Student: I want to learn what makes a small binder suit one particular surface. The target is a short chain dehydrogenase from Gammaproteobacteria, possibly one domain of it, and the binder is a 71-residue minibinder. Here are the two starting sequences.
Target: MSVLITGSTDGIGLATAKQLVGQGVDVALHGRNPDKLDAALADVKGVSKGSTVTAFAADLSDLEQVASLAETVLYWTAAAPRGF
Starting binder: MTEEEIKEAIEEMSEFAEAFLEALKDMPEETKEKIKEQVFAHFAAQKKVLKDNPEARALIQKYKNEFNSMI

The predicted pose of the binder on its target:
Amino acid sequence: MSVLITGSTDGIGLATAKQLVGQGVDVALHGRNPDKLDAALADVKGVSKGSTVTAFAADLSDLEQVASLAETVLYWTAAAPRGF
Amino acid sequence: MTEEEIKEAIEEMSEFAEAFLEALKDMPEETKEKIKEQVFAHFAAQKKVLKDNPEARALIQKYKNEFNSMI
């Protein structure tokens, strides 16, 4: 199972992402600040138990970036191994 | 978690739901369905973290209805 968690560089989103990877769910993180996103990615990978963790930067106030994020997630879920 | 962190998360949930509803209007139906599944999975996970906060639950239900009615 693969889930995108928007706003996952801190706060509730980060906590949600960590809970999911602890349950073996593949997670894509999201944030608009690339530096915070990289830090969150390392943090979540540190608690992963074999699930895939990746990250996508996007500014959700920009509809073109939202559309690009949606397409990226589609490709990610299609390319990601299921059941890993 | 503080009350302020919960309120910020609720506001962010609203922002991302509205953004995806708008952006998906021009996309293929298969793409809409897959993104809807992602949004609902995100909502379900976040509902657990928010411990059934009433505002979060109401917002999640509102956007589930809107996404389900999206063509």
Which part of the target does the binder cover?

Tutor: It covers a mostly greasy surface built from several pieces of the target. One strand supplies S2, V3, L4, I5 and T6. One helix supplies I12, A15, T16, Q19 and L20, and another supplies L63, V66, A67, L69, A70, E71, V73 and L74. Polar groups are scattered among them, notably T6, T16, Q19 and the negatively charged E71.

The binder lays two helices on this surface. On its helix 1, A9 touches the target's I12, F16 meets T6, and A19, F20 and A23 line up along V66. On its helix 2, I35 sits on A70, Q38 hydrogen-bonds to the backbone of S2 and L4, A41 meets V3, H42 lies on I5 and T6, A45 covers L20, and V49 and L50 reach I12.

Student: Are these structures and effects measured?

Tutor: No. The structures, and every effect on binding we discuss, come from a predictive model and not from an experiment. Whether any of these designs really binds is unknown.

Student: Round 1 changes the binder's first residue, in the loop before helix 1: M1L. What happens?

Tutor: The predicted effect is close to nil, so the starting design remains the best design so far. M1 rests on the target's I12, and L1 does the same. Both side chains are greasy and similar in size, which probably explains why the model sees little difference.

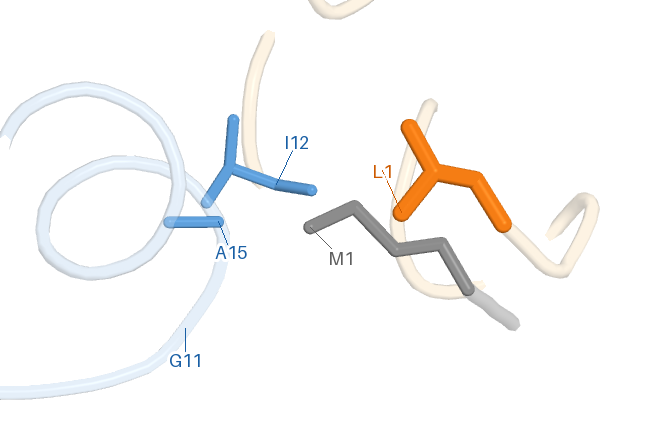
Close-up of M1L beside target residues G11, I12 and A15, with the old side chain in gray, the new one in orange and the target in blue. The close-ups each come from a single predicted structure, whose polar contacts are dashed; the text follows the consensus of the predictions, so the two can differ.

Student: Round 2 makes three mutations together, A9Y/F20W on helix 1 and A45T on helix 2. How does that fare?

Tutor: The predicted effect is negative, and the mutations are dropped. Before the change, A9 touches I12, F20 lies on V66 and A45 covers L20. Afterwards the model gives no placement clear enough to trust, so the new contacts can't be read. Two of the swaps add a lot of bulk, and crowding is a reasonable inference, but nothing here separates the three.

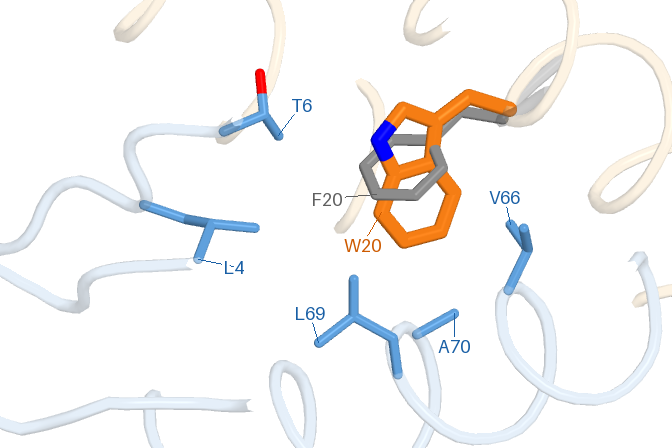
Close-up of F20W, with target residues L4, T6, V66, L69 and A70.

Student: Round 3 is a single mutation in the middle of helix 1, F16W. Is it more or less likely to bind?

Tutor: Less likely, by the model, so F16 stays. That phenylalanine rests on the target's T6. Tryptophan is also aromatic but larger, and the model can't place it reliably. Since this mutation stands alone, the loss belongs to it; the likely reason is that the extra size doesn't fit well beside T6.

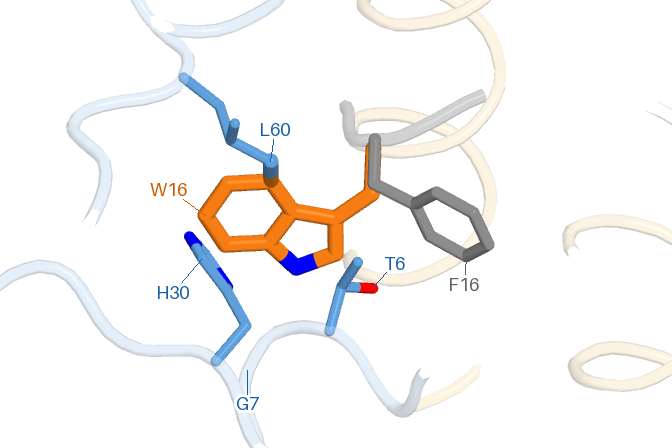
Close-up of F16W, with target residues T6, G7, H30 and L60.

Student: Round 4 combines A23L/L24E, near the end of helix 1, with Q46N on helix 2. What does the model say?

Tutor: The predicted effect is strongly negative, and none of the three is kept. A23 had been sitting against V66 and A67, and Q46 against I12, while L24 had no lasting contact with the target. The new interface is too uncertain to describe. One possible reason is that L24E puts a charge close to a greasy stretch, but A23L and Q46N may share the blame.

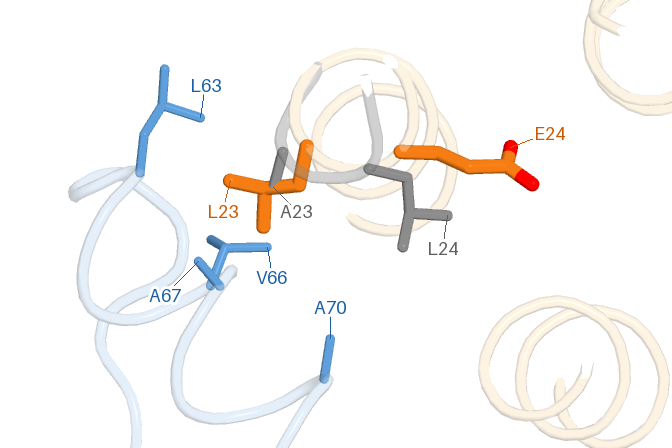
Close-up of A23L and L24E, with the variant laid onto the earlier design's pose and target residues L63, V66, A67 and A70 shown.

Student: Round 5 returns to the first residue with M1P. Does proline behave like leucine there?

Tutor: No, this time the predicted effect is positive, and M1P joins the best design so far. P1 still rests on I12, just as M1 did, and E5 on helix 1 now touches I12 as well. Proline is stiffer than methionine or leucine, so a steadier start to the chain may help, but the contacts alone hardly account for the gain.

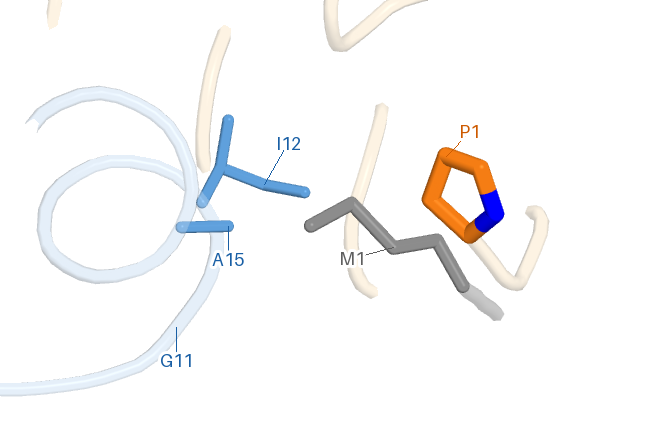
Close-up of M1P, with target residues G11, I12 and A15.

Student: Round 6 pairs M13Q on helix 1 with N53F in the loop after helix 2. What is the result?

Tutor: The model judges this version far less likely to bind, so both mutations are left out. Neither M13 nor N53 has a lasting contact with the target beforehand, and the new pose is too unsure to interpret. The contacts therefore don't explain the drop. M13Q does replace a greasy side chain with a polar one, and N53F does the reverse, but which of them matters is unresolved.

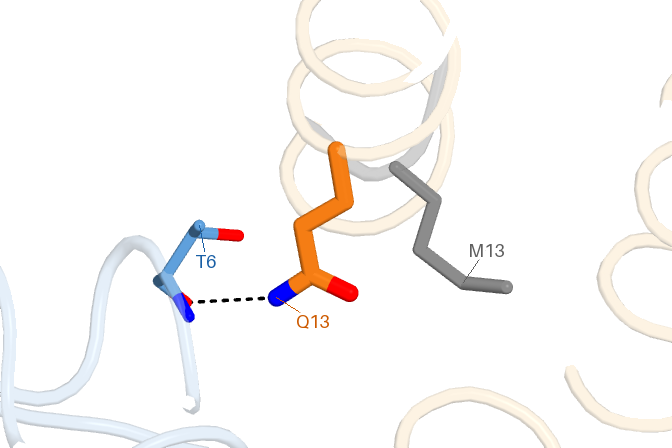
Close-up of M13Q, with target residue T6.

Student: Round 7 changes three places on helix 2: T31K, E37A and H42Q. How do they do together?

Tutor: The predicted effect is positive, and all three are carried forward. T31 had touched only L74. K31 keeps that contact and adds a salt bridge to E71, a sensible match of positive with negative charge. Q42 still lies on I5 and T6 and keeps the hydrogen bond to T6 that H42 made, while its side chain gains another to T6's backbone. E37 and A37 both lack a lasting target contact. The new polar bonds probably help, but the three mutations can't be credited separately.

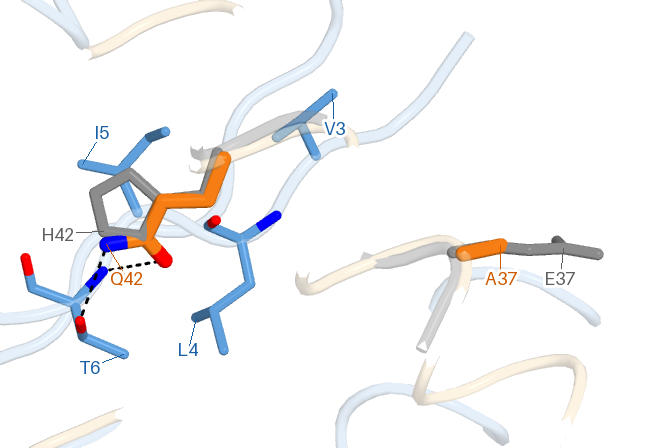
Close-up of H42Q and E37A, with target residues V3, L4, I5 and T6.

Student: Round 8 puts A9N on helix 1 and V49T on helix 2. Is that version more likely to bind?

Tutor: It is less likely to, by the model, and the best design so far is unchanged. N9 makes only faint contact with G7, I12 and G13, where A9 had rested properly on I12. T49 gives up V49's contact with I12 but gains a hydrogen bond to T16, and K31 no longer lies against E71. A bulkier, polar asparagine may suit greasy I12 less well than alanine, though this pair doesn't show which mutation does the harm.

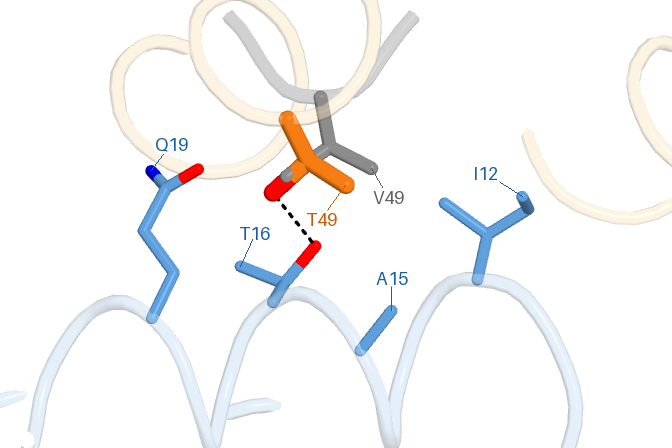
Close-up of V49T, with target residues I12, A15, T16 and Q19.

Student: Round 9 makes P28S, in the loop between the helices, and I35L on helix 2. What changes?

Tutor: Almost nothing in the predicted binding, so neither is adopted. L35 covers A70 and L74 just as I35 does, which is unsurprising for two greasy side chains of equal size. Residue 28 has no lasting target contact in either form. Some neighboring contacts do fade, A23 with V66 and A67 and K34 with L74, yet the overall judgment hardly moves.

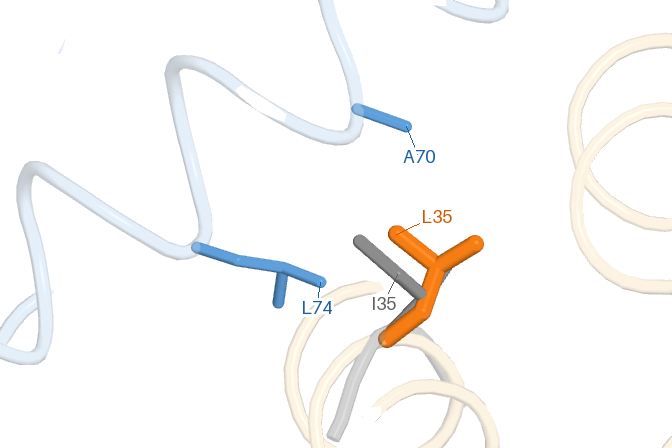
Close-up of I35L, with target residues A70 and L74.

Student: Round 10 is P1E/E22M/K31R, spread over the first loop, helix 1 and helix 2. What is predicted?

Tutor: A negative effect, so P1, E22 and K31 all stay. E1 loses the contact P1 had with I12, and M22 loses the one E22 had with L63. R31 still touches L74 but no longer forms the salt bridge to E71, even though arginine carries the same positive charge as lysine. Those losses together plausibly outweigh a few new contacts elsewhere, but their separate shares are unknown.

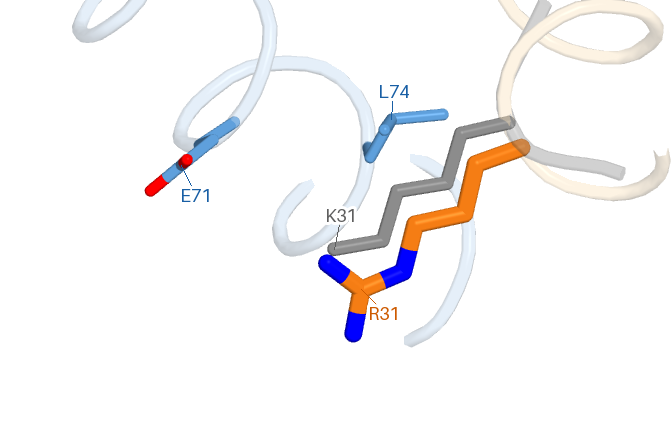
Close-up of K31R, with target residues E71 and L74.

Student: Round 11 tests V49T alone. What does it do without A9N?

Tutor: By itself it makes no real difference to the prediction, and V49 remains for now. T49 stays on I12 and hydrogen-bonds to T16 and Q19, while V49 rested on I12 and T16. It seems to exchange some greasy contact for polar bonds at roughly even value. That shifts suspicion for round 8 toward A9N, or toward the pairing.

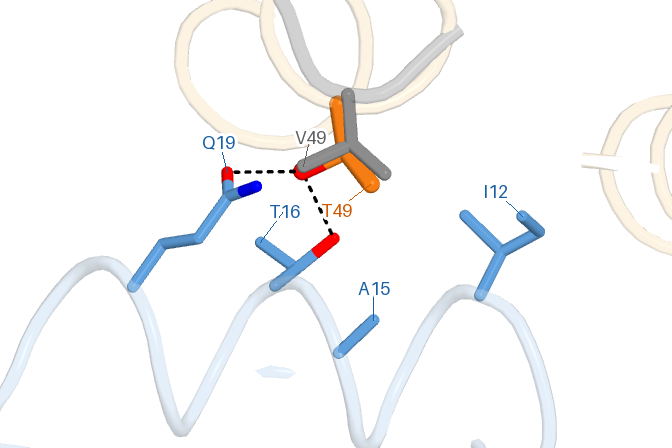
Close-up of V49T as a single mutation, with target residues I12, A15, T16 and Q19.

Student: Round 12 changes three places on helix 1: E5D, A9N and M13Q. How does it compare?

Tutor: It is much less likely to bind, by the model, and is set aside. D5 loses the slight touch E5 had on I12. N9 does stay on I12 here, and Q13 only brushes T6. Farther away, K31 loses its contact with E71, Q42 stops resting on T6, and V49 leaves I12. Added polarity along helix 1 may unsettle the fit, but the three mutations can't be told apart.

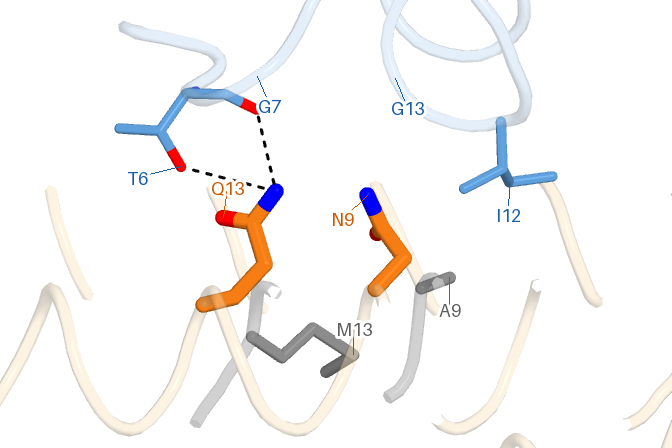
Close-up of A9N and M13Q, with target residues T6, G7, I12 and G13.

Student: Round 13 joins F16Y on helix 1 to A45E/V49I on helix 2. Does the model like it?

Tutor: No, the predicted effect is strongly negative, and the best design so far stands. Y16 keeps T6 and adds L60, so the local contacts don't condemn it. E45 still lies on L20, but a charged side chain is a doubtful partner for a greasy leucine. I49 touches T16 and Q19 and loses I12, and P1 leaves I12 too. The weakened hold on I12 may matter; the share of each mutation is unknown.

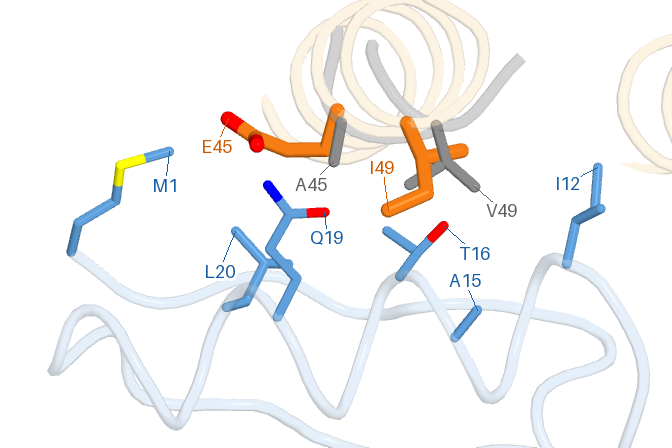
Close-up of V49I and A45E, with target residues M1, I12, A15, T16, Q19 and L20.

Student: Round 14 pairs two helix 2 mutations we have already met, I35L/V49T. What happens when they meet?

Tutor: Together they are more likely to bind, by the model, and both enter the best design so far. L35 holds on to A70 and L74, and T49 stays on I12 with hydrogen bonds to T16 and Q19. These are the contacts each showed before, when V49T alone, and I35L alongside P28S, made little difference. The contacts don't explain why the pair does better.

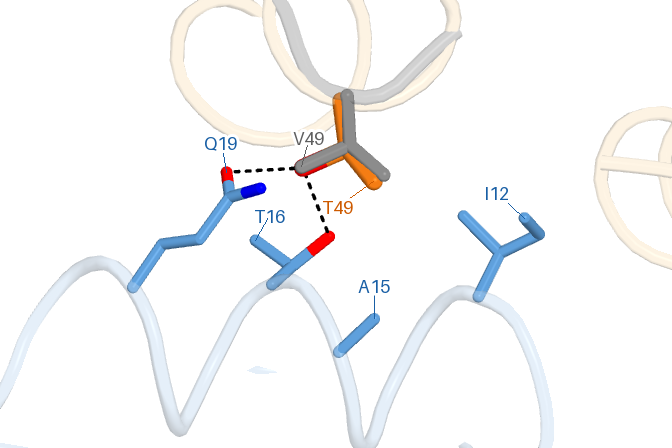
Close-up of V49T, made together with I35L, with target residues I12, A15, T16 and Q19.

Student: Round 15 combines E15R on helix 1 with K34M/V39A on helix 2. What is the verdict?

Tutor: The predicted effect is negative, so these mutations go no further. K34 had sat firmly against L74, whereas M34 makes only slight contact with L74 and T77. R15 just grazes L60, and residue 39 has no lasting target contact before or after. A23 also loses V66, although E12 gains T6 and G7. The weaker hold at L74 is one plausible reason, but not an isolated one.

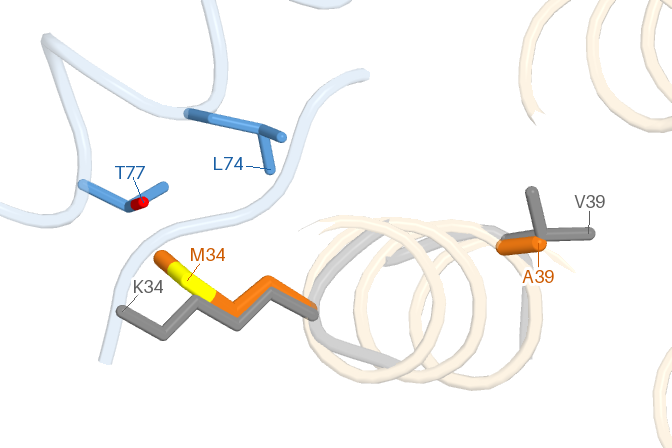
Close-up of K34M and V39A, with target residues L74 and T77.

Student: Round 16 makes M13Q/E15R on helix 1. Does this pair help or hurt?

Tutor: It hurts, in the model's view, and is not kept. Q13 only skims T6, and R15 has no lasting target contact. The visible losses lie elsewhere: A9 and T49 both leave I12, and the salt bridge between K31 and E71 disappears. E15R reverses a charge, which might disturb the arrangement, but the direct contacts don't settle the cause.

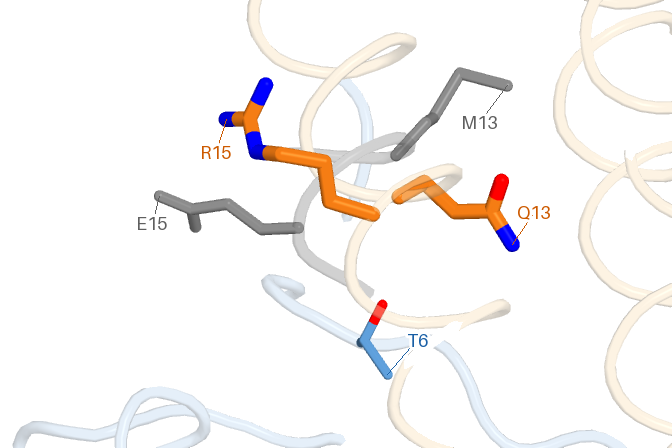
Close-up of M13Q and E15R, with target residue T6.

Student: Round 17 is E4Q on helix 1, F40K on helix 2 and K64L on helix 3. Can such mutations matter?

Tutor: Apparently so: the predicted effect is negative, and all three are rejected. None of these positions has a lasting target contact, before or after. Still, E22 loses L63 and T49 loses I12, while I6, F16 and F20 pick up new contacts. F40K swaps a greasy aromatic for a charge, which could upset the binder's own packing, but that is only an inference.

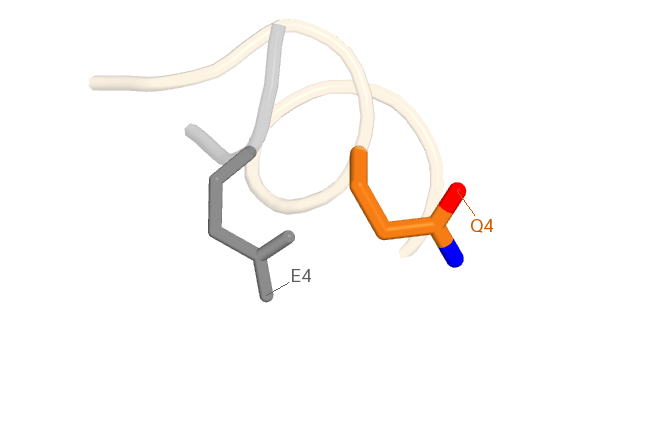
Close-up of E4Q, where no target residue is close enough to be drawn.

Student: Round 18 takes F16L/F20L on helix 1 with A41P on helix 2. What does the model predict?

Tutor: A large negative effect, so the two phenylalanines and A41 remain. F16 rests on T6, F20 on V66 and L69, and A41 on V3. None of the replacements can be placed with confidence. Proline tends to disrupt the middle of a helix, so A41P is a strong suspect, but losing two aromatic rings may contribute as well.

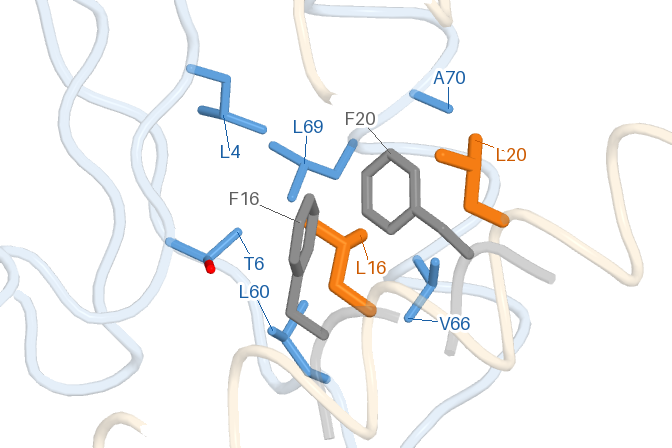
Close-up of F16L and F20L, with target residues L4, T6, L60, V66, L69 and A70.

Student: Round 19 joins A9N on helix 1 to K48V on helix 2. Where does that lead?

Tutor: To a design far less likely to bind, by the model, so A9 and K48 stay. N9 only lightly meets I12 and G13, a weaker contact than A9's with I12. V48 gains Q19, where K48 had barely met Q23, but T49 loses I12, F20 loses L69 and E22 loses L63. Asparagine's polarity may again be a poor match for I12, though K48V can't be cleared.

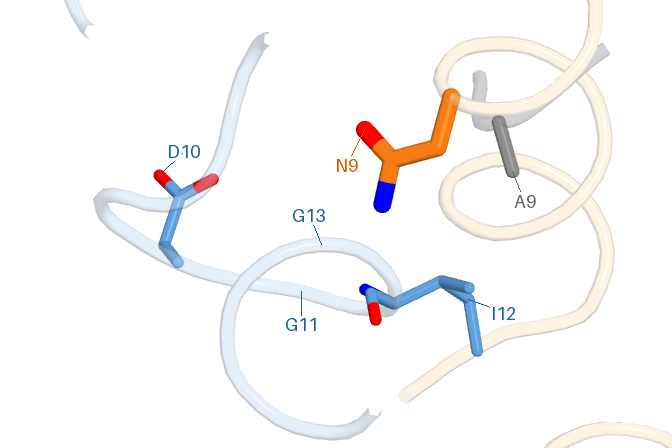
Close-up of A9N, with target residues D10, G11, I12 and G13.

Student: Which design comes out best overall?

Tutor: The one from round 14, carrying M1P, T31K, I35L, E37A, H42Q and V49T. The model predicts it is far more likely to bind than the starting design, and its modelled interface is confident.
Best binder: PTEEEIKEAIEEMSEFAEAFLEALKDMPEEKKEKLKAQVFAQFAAQKKTLKDNPEARALIQKYKNEFNSMI

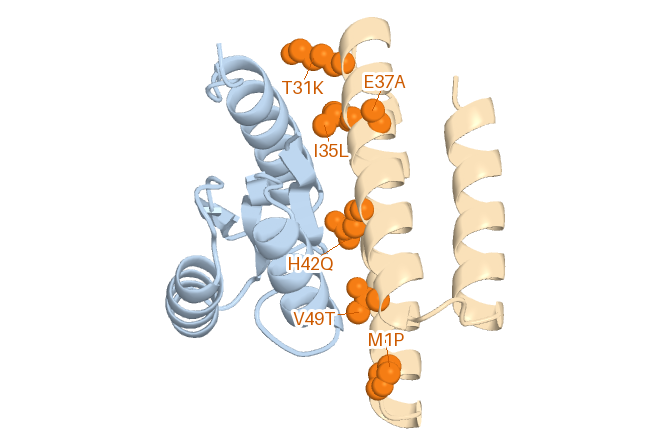
The whole final complex, with the target in pale blue, the binder in pale orange and the side chains that differ from the start as orange spheres.

Student: So what does this target want from a binder?

Tutor: The predictions favor compact, mostly greasy contacts with a few well-placed polar ones. Around the target's I12, they favor proline at position 1, small alanine at 9 and leucine at 50, which was never varied. A9N appears only in losing groups, so asparagine there is suspect but not proven harmful. Threonine at 49 holds I12 and bonds to T16 and Q19; it is neutral alone and part of a gain with I35L.

Beside T6, they favor phenylalanine at 16. Tryptophan does worse alone, while tyrosine and leucine appear only in losing groups. F20 covers V66 and L69, and its replacements also lose only in company. At the other end, L35 suits A70 and L74, K34 adds to L74, and K31 pairs with E71. Arginine at 31 lost that salt bridge, within a losing group.

Along the strand, Q38 bonds to the backbone of S2 and L4, and Q42 to T6, while small A41 fits against V3. A45 covers L20, and both threonine and glutamate there came in losing groups.

As for what to avoid, the predictions warn against a larger ring at 16 and, less certainly, against proline inside helix 2, added charge near greasy patches, and M13Q, which loses in every group that includes it. They also suggest caution away from the interface, since mutations that never touch the target can come with a worse prediction.